# An antibody Fv against a KTSC domain-containing protein

A cysteine at the very end of the target chain marks this binding site, which is built mostly from loops and short stretches of strand. The target is a KTSC domain-containing protein from Pseudomonadota, possibly a single domain of it, and the binder is an antibody Fv.

Target sequence: MMQAEATMWCDLIQTLGKSMDMIRVTSSAISAIGYDPASMRMKIQFVQGHTYDFCGVPSHVFQGLRDAGSQGRYYNDHIRDRYQC

Starting design: VH: DVQLQESGPSLVKPSQTLSLTCSVTGDSVASKNWSWIRKFPGNRLEYMGFVAADGSAGYNPSLKSRISITRDTSKNQYYLDLNSVTTEDTATYYCANYSLTYWGQGTLVTVSA VL: DIVLTQSPATLSVTPGNSVSLSCRASQSVEKYLHWYQQKSHESPRLLIKYATESVSGIPSRFSGSGSGTDFTLSINSVETEDFGMYFCQQSYNPIKTFGGGTKLEIK

In silico complex, binder last:
Amino acid sequence: MMQAEATMWCDLIQTLGKSMDMIRVTSSAISAIGYDPASMRMKIQFVQGHTYDFCGVPSHVFQGLRDAGSQGRYYNDHIRDRYQC
Amino acid sequence: DVQLQESGPSLVKPSQTLSLTCSVTGDSVASKNWSWIRKFPGNRLEYMGFVAADGSAGYNPSLKSRISITRDTSKNQYYLDLNSVTTEDTATYYCANYSLTYWGQGTLVTVSA
Amino acid sequence: DIVLTQSPATLSVTPGNSVSLSCRASQSVEKYLHWYQQKSHESPRLLIKYATESVSGIPSRFSGSGSGTDFTLSINSVETEDFGMYFCQQSYNPIKTFGGGTKLEIK
């Protein structure tokens, strides 16, 4: 197994515009969430709507959303109207 | 309506620390990310860094050893400290929100002996 | 570092004519490219966001196109108030960068 080939695959994925990994959540309002710590971008997919982008999001805000007892409440309290791109 | 206003000295001597304040009205420093930008003579813009809603900061790598961006949420202000300045730090300094949609008026800082 | 290269450095134009300004990114910034105007003694003014989206209060003669690495700001029928500096800016990374600018001046 060659390190050069593994590095090339990683570079190709990044060059081709890798997708953010999404985590499904059990919420009546939110179906999935995702975060990229390098770019500080977060995506939230709502059950009845499209996926929305959030920018400049500290990692602990994403972790709080992921670990919240209520993702919908956490969104309204900590994210809504705060991290516009 | 978000408004930002820079304040601080207009003249700083070489080797000293440049310290500026941004006062914010119409929004909360504590809950959002806030930026510092500068414009050099010759019309070159440089993004200096930001303070995040959690109080952490991100800095332009070219300034990392000399820059500090902090905040005081009780005053709704955030600050720029740039250490060990030289004449090459002469610029107009702007505060702005993170998305760079609202800008202060800018303050010219001259570094001269 | 994401480098934004603007061309030309200077554009001389007679009012009423149309112009296009170029911004090229050293790597893909997707749609996260924005255009600003800055006149003497003023703060930068956002003209176009996310490569192509209009901004409230900006005249419709300003438009943007492109994605990824190649971006264009178009000004249809340049007016005398449009002369000044134009900058592109990427927000793909949390540490933003600006292009070197294009000066639009009267011919």

Every structure and outcome here is computed, and none has been measured. Each variant is compared with the parent sequence, meaning the best design up to that point. Numbering is sequential along each chain, and VH or VL marks the binder's residues.

## VH Y98I

VH Tyr98, in CDR-H3, rests against target Cys55 and Gly56. Does Y98I weaken binding?

Prediction: Yes, it does, and the parent sequence stays. The complex cannot be placed reliably. A branched isoleucine probably cannot lie over the backbone around glycine as a flat ring can.

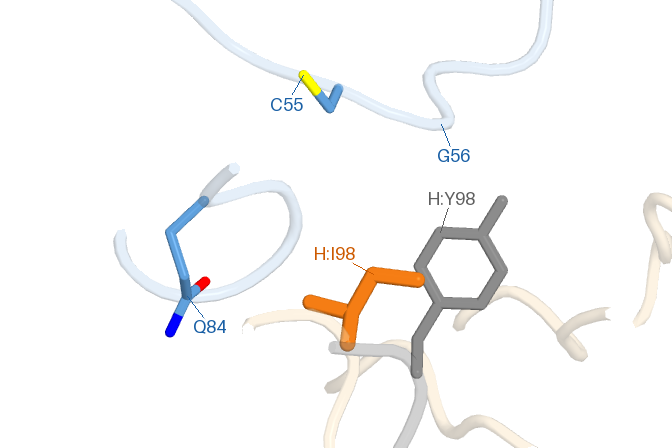
VH Y98I beside target Cys55, Gly56 and Gln84, with the old side chain gray, the new one orange and target residues blue. Each close-up shows one of several predicted models, with close polar atoms joined by dashes; the text counts only contacts that most of the models share.

## VH F50A

VH Phe50, in CDR-H2, leans on target Met40. How would F50A change the interaction?

Prediction: It would weaken it, so the mutation is dropped. No dependable pose emerges. Methionine pairs well with aromatic rings, and alanine is likely too short to reach it.

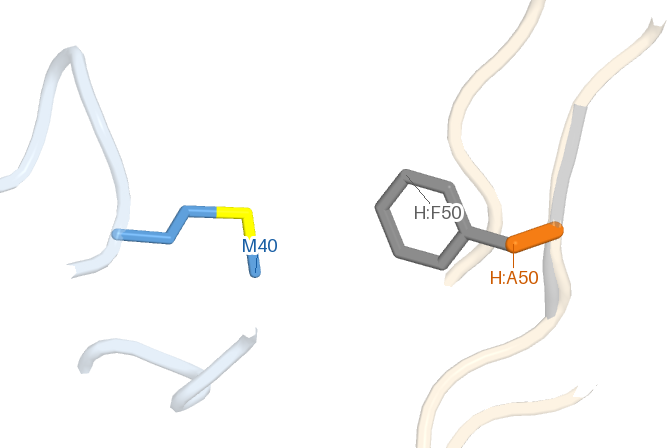
VH F50A, laid onto the earlier design's pose, beside target Met40.

## VH G58A/S99R

VH Gly58 has no lasting contact with the target, and VH Ser99 only grazes target Gln84 and Cys85. Would G58A/S99R give a stronger or weaker binder?

Prediction: Stronger, and this variant becomes the parent sequence. VH Arg99 packs against Gln84 and Cys85, while VH Ala58 still makes no steady contact. VH Ala52, Ala53 and Asp54 pick up target Pro58, Arg82 and Val61 respectively, and VL Tyr50 stops packing on Cys85. A long, positive side chain may suit the target's acidic chain end, but the two mutations share the credit.

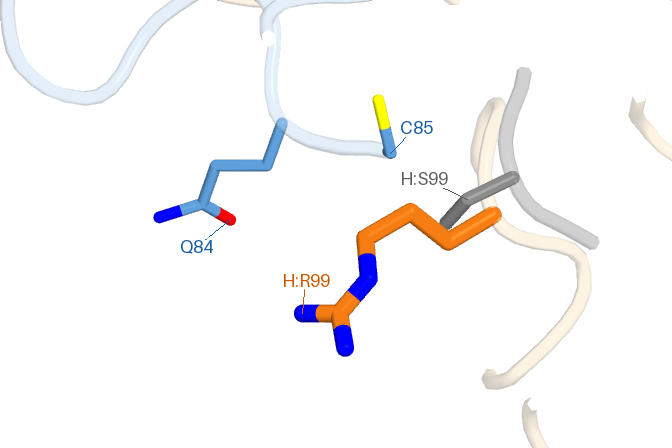
VH S99R beside target Gln84 and Cys85.

## VH F50G

Glycine would remove the whole side chain that VH Phe50 lays on target Met40. Is F50G likely to gain or lose affinity?

Prediction: Likely to lose a great deal, and it is discarded. The binding pose becomes uncertain. Glycine presumably leaves a hollow beside the methionine and may also loosen the binder's backbone.

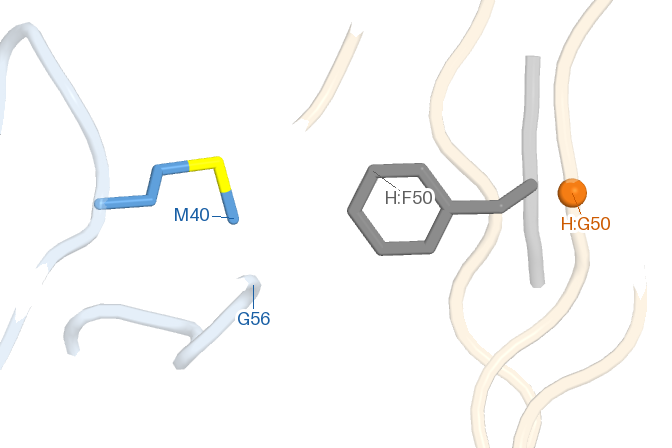
VH F50G beside target Met40 and Gly56.

## VH S31P/VL Y92H

VH Ser31 brushes target Asp81 and Arg82, and VL Tyr92 brushes target Ser39 and Arg41. True or false: S31P/Y92H makes a weaker binder.

Prediction: True, it becomes weaker, and neither mutation is kept. VH Pro31 packs on Arg82, and VL His92 just reaches Arg41. VH Arg99 gains a hydrogen bond to target Gln84 but lets go of Cys85, which VL Tyr32 and Tyr50 now touch. VH Ala53 and Asp54 lose target Arg82 and Val61. These mixed changes do not clearly explain the decline.

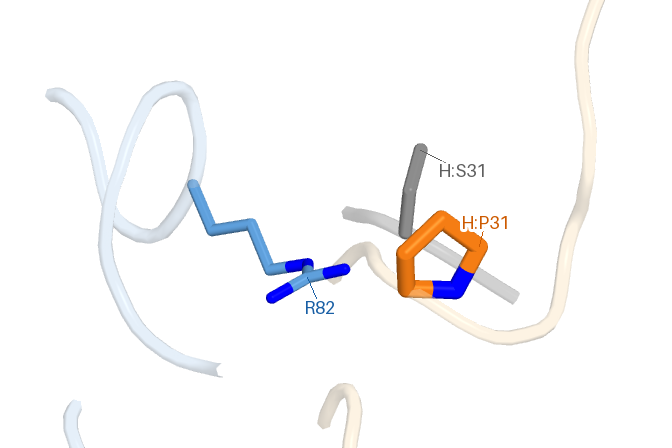
VH S31P beside target Arg82.

## VH R99Y

VH Arg99 lies along target Gln84 and Cys85. Does R99Y weaken binding?

Prediction: Yes, sharply, so arginine stays. The model finds no convincing arrangement of the complex. Tyrosine is large but stiff and uncharged, which suggests that bulk alone is not enough near the target's terminus.

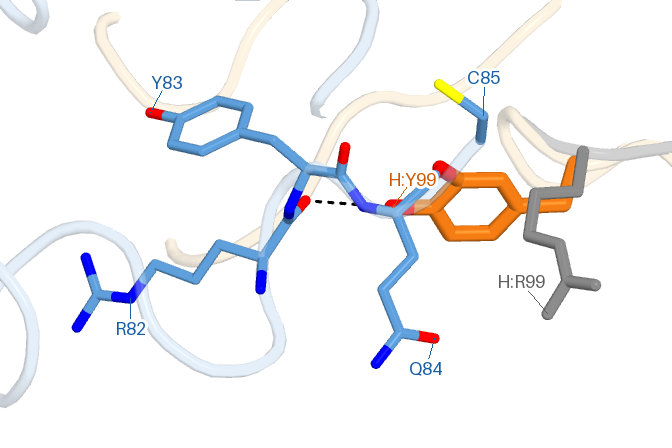
VH R99Y beside target Arg82, Tyr83, Gln84 and Cys85.

## VH S56D/VL Y92V

VH Ser56 sits at the edge of target Pro58, and VL Tyr92 lightly touches target Ser39 and Arg41. How would S56D/Y92V change the interaction?

Prediction: It would weaken it greatly, and the parent sequence stands. No reliable pose remains. The added charge or the lost ring could be responsible, and the light contacts of the old residues do not settle which.

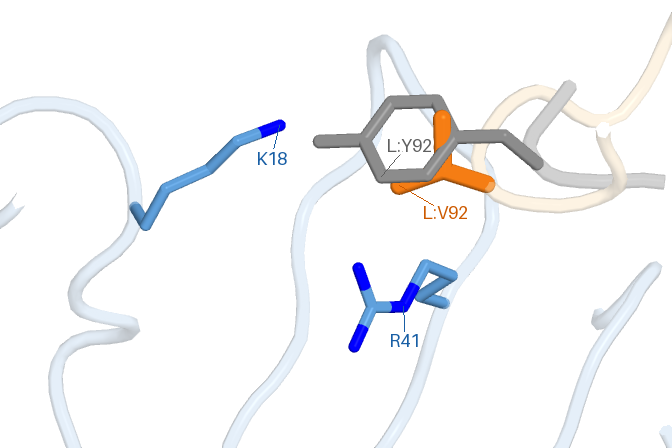
VL Y92V with target Lys18 and Arg41.

## VH Y98P

The ring of VH Tyr98 covers target Cys55 and Gly56. Would Y98P give a stronger or weaker binder?

Prediction: Much weaker, and it is set aside. The complex has no trustworthy pose. Proline removes the aromatic surface and may also distort CDR-H3 right next to VH Arg99.

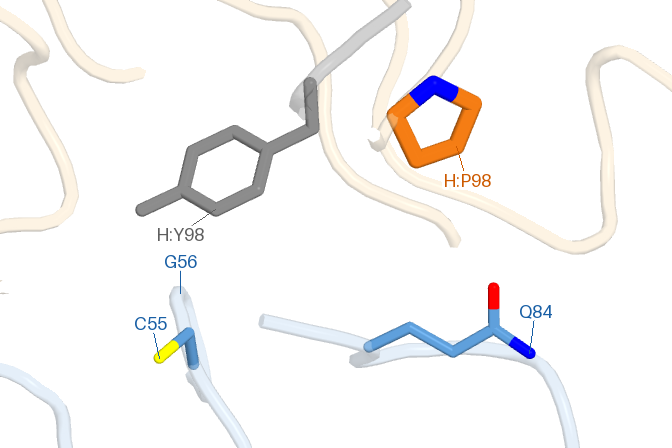
VH Y98P beside target Cys55, Gly56 and Gln84.

## VH Y98S

Serine would retain a hydroxyl where VH Tyr98 meets target Cys55 and Gly56. Is Y98S likely to gain or lose affinity?

Prediction: Likely to lose heavily, so tyrosine remains. The binder's placement is again unresolved. A hydroxyl on a short side chain apparently cannot stand in for the ring.

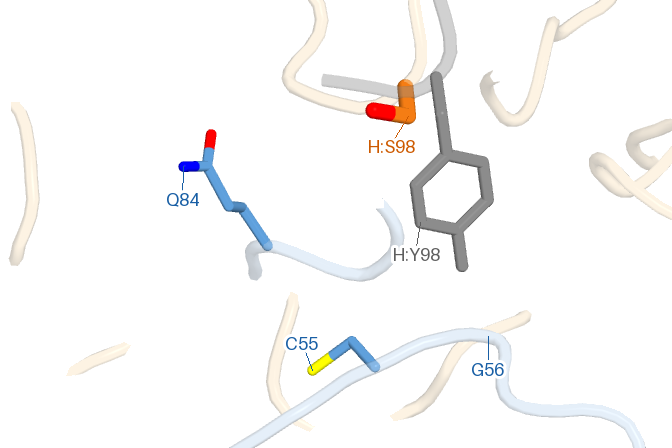
VH Y98S beside target Cys55, Gly56 and Gln84.

## VH S31D/VL Y92L

VH Ser31 skims target Asp81 and Arg82, while VL Tyr92 skims target Ser39 and Arg41. True or false: S31D/Y92L makes a weaker binder.

Prediction: True, far weaker, and both mutations are dropped. No clear pose is found. The new aspartate might be repelled by Asp81, or leucine might replace tyrosine poorly. Every variant altering VL Tyr92 fares worse, but each also carries a VH mutation.

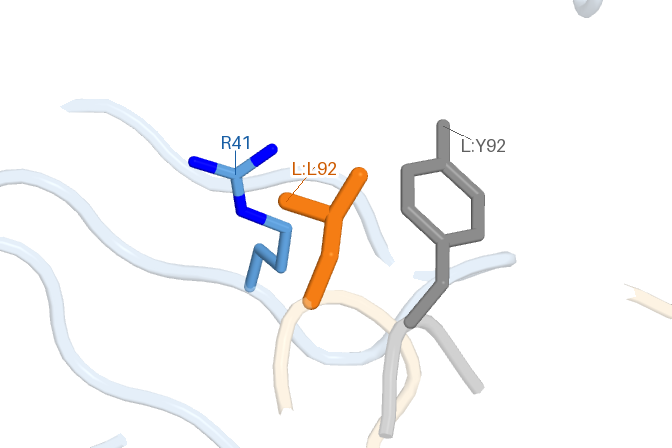
VL Y92L beside target Arg41.

## VH F50V

Valine would put a smaller hydrophobic group where VH Phe50 contacts target Met40. Does F50V weaken binding?

Prediction: Yes, by a wide margin, and phenylalanine stays. The modelled complex is unreliable. Hydrophobicity seems insufficient without the ring's reach and breadth.

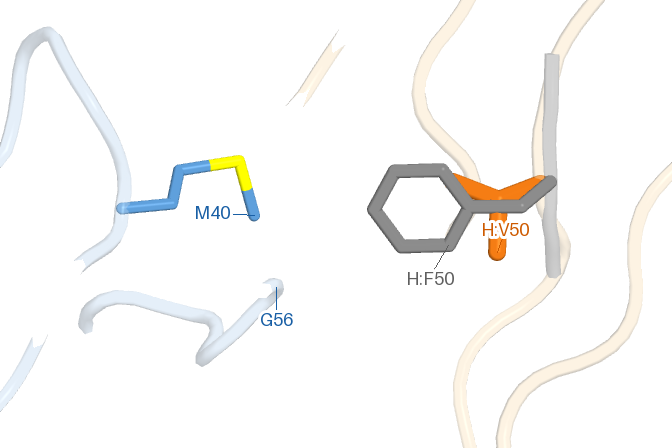
VH F50V, laid onto the earlier design's pose, beside target Met40 and Gly56.

## VH F50L/S56G

VH Phe50 presses on target Met40, and VH Ser56 only just meets target Pro58. How would F50L/S56G change the interaction?

Prediction: It would weaken it severely, so the parent sequence is unchanged. The pose is left in doubt. Losing the ring fits the other results at VH position 50, although a more flexible CDR-H2 from the glycine could contribute.

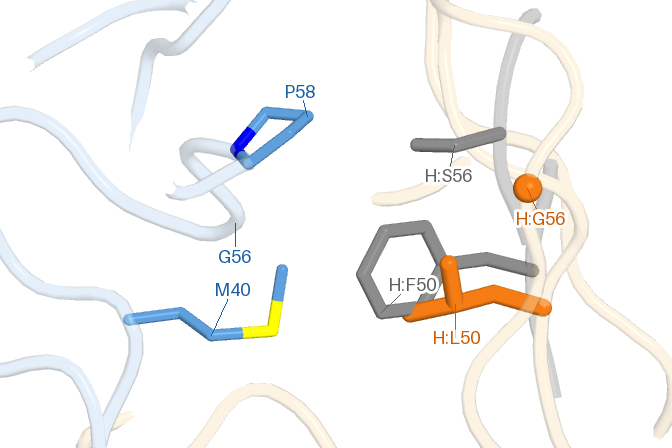
VH F50L/S56G beside target Met40, Gly56 and Pro58.

## VH Y98F

Phenylalanine differs by just a hydroxyl from VH Tyr98, which packs against target Cys55 and Gly56. Would Y98F give a stronger or weaker binder?

Prediction: Neither; it is comparable to before, and the parent sequence keeps tyrosine. VH Phe98 packs against the same residues. Alongside the isoleucine, proline and serine results, this suggests that the ring does the work and the hydroxyl is dispensable.

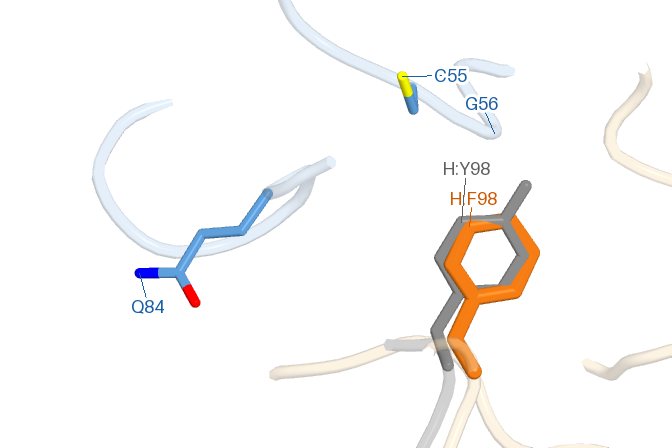
VH Y98F beside target Cys55, Gly56 and Gln84.

## VH K32R

VH Lys32, in CDR-H1, lies against target Arg82. Is K32R likely to gain or lose affinity?

Prediction: Likely to gain affinity, and the mutation joins the parent sequence. VH Arg32 trades that packing for a hydrogen bond to the backbone of target Asp81. The charge is unchanged, so the benefit probably comes from the reach and hydrogen-bonding geometry of the guanidinium group.

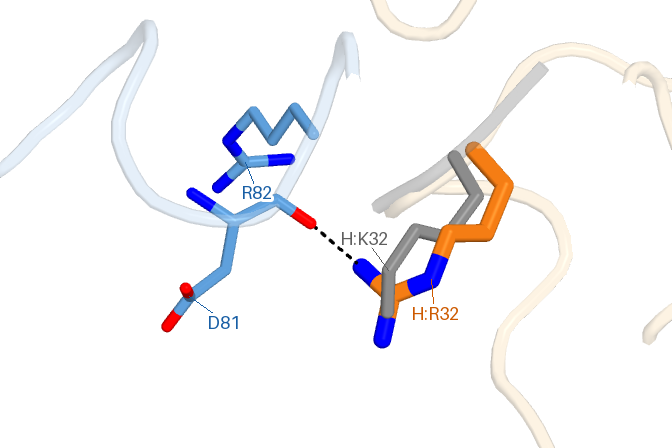
VH K32R beside target Asp81 and Arg82.

## VL P94A

VL Pro94, in CDR-L3, sits against target Ser39 and Met40. True or false: P94A makes a weaker binder.

Prediction: False, it becomes a much stronger binder and the new parent sequence. VL Ala94 keeps the Met40 contact and forms a backbone-to-backbone hydrogen bond with Ser39. Proline has no backbone NH, so alanine plausibly supplies the missing donor.

The interface also shifts. VH Phe50 reaches target Gly56, VH Ala58 meets Met40 and VL Tyr92 packs on Ser39, while the VL Ser91 backbone loses its hydrogen bond to target Arg41.

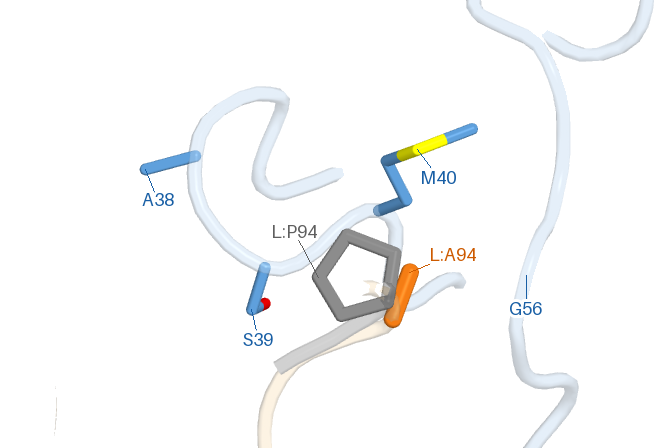
VL P94A beside target Ala38, Ser39, Met40 and Gly56.

## VH S56R/R99D

VH Ser56 now grazes target Pro58 and His60. VH Arg99 hydrogen-bonds to target Gln84 and packs on Cys85. Does S56R/R99D weaken binding?

Prediction: Yes, greatly, and the pair is rejected. VH Arg56 packs against Pro58 and His60 and hydrogen-bonds to the histidine, but VH Asp99 loses Gln84 and scarcely reaches Cys85. A short acid near the terminal carboxylate is the likelier culprit, though neither mutation is tested alone.

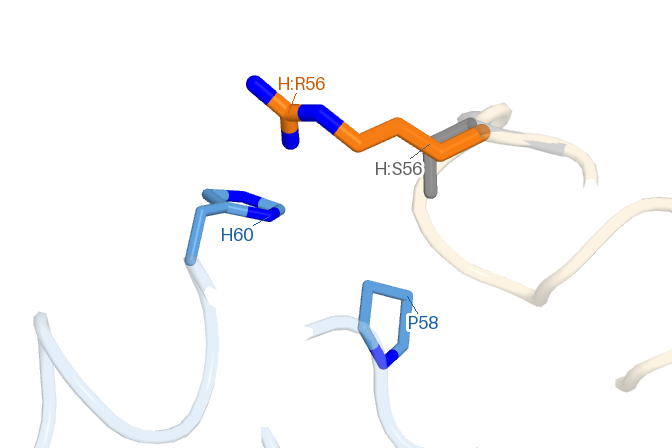
VH S56R beside target Pro58 and His60.

## What the target wants from a binder

The best design carries VH K32R/G58A/S99R and VL P94A. It is predicted to bind far better than the starting design, with a confidently modelled interface.

Final design: VH: DVQLQESGPSLVKPSQTLSLTCSVTGDSVASRNWSWIRKFPGNRLEYMGFVAADGSAAYNPSLKSRISITRDTSKNQYYLDLNSVTTEDTATYYCANYRLTYWGQGTLVTVSA VL: DIVLTQSPATLSVTPGNSVSLSCRASQSVEKYLHWYQQKSHESPRLLIKYATESVSGIPSRFSGSGSGTDFTLSINSVETEDFGMYFCQQSYNAIKTFGGGTKLEIK

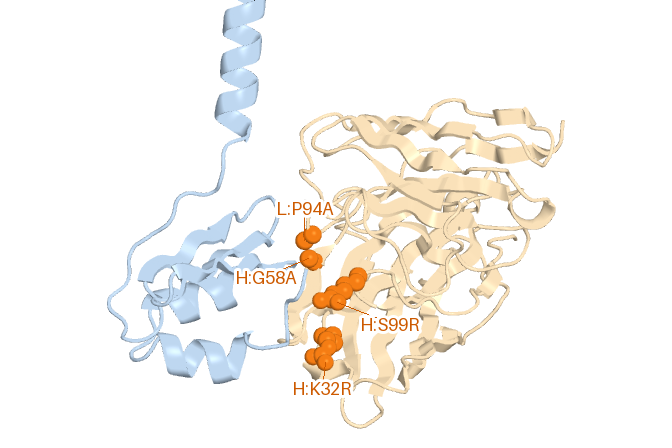
The whole final complex, with the target pale blue, the binder pale orange and side chains that differ from the start as orange spheres.

The predictions favor aromatic rings at the center: phenylalanine at VH 50 against target Met40 and Gly56, and tyrosine or phenylalanine at VH 98 over target Cys55 and Gly56. Along the target's tail they favor arginine, at VH 32 for the Asp81 backbone and at VH 99 for Gln84 and Cys85. At VL 94 they favor alanine, whose backbone can pair with target Ser39.

Supporting hydrogen bonds, never probed by mutation, link VH Asn33 to target Gly56, VH Asp54 to target His60 and Tyr83, VL Tyr32 to target Arg41, and VL Tyr50 to target Cys85.

The predictions argue against small or aliphatic residues at VH 50 and 98, tyrosine at VH 99 and proline at VL 94. On evidence from paired mutations only, they also discourage replacing VL Tyr92 or putting aspartate at VH 31, 56 or 99.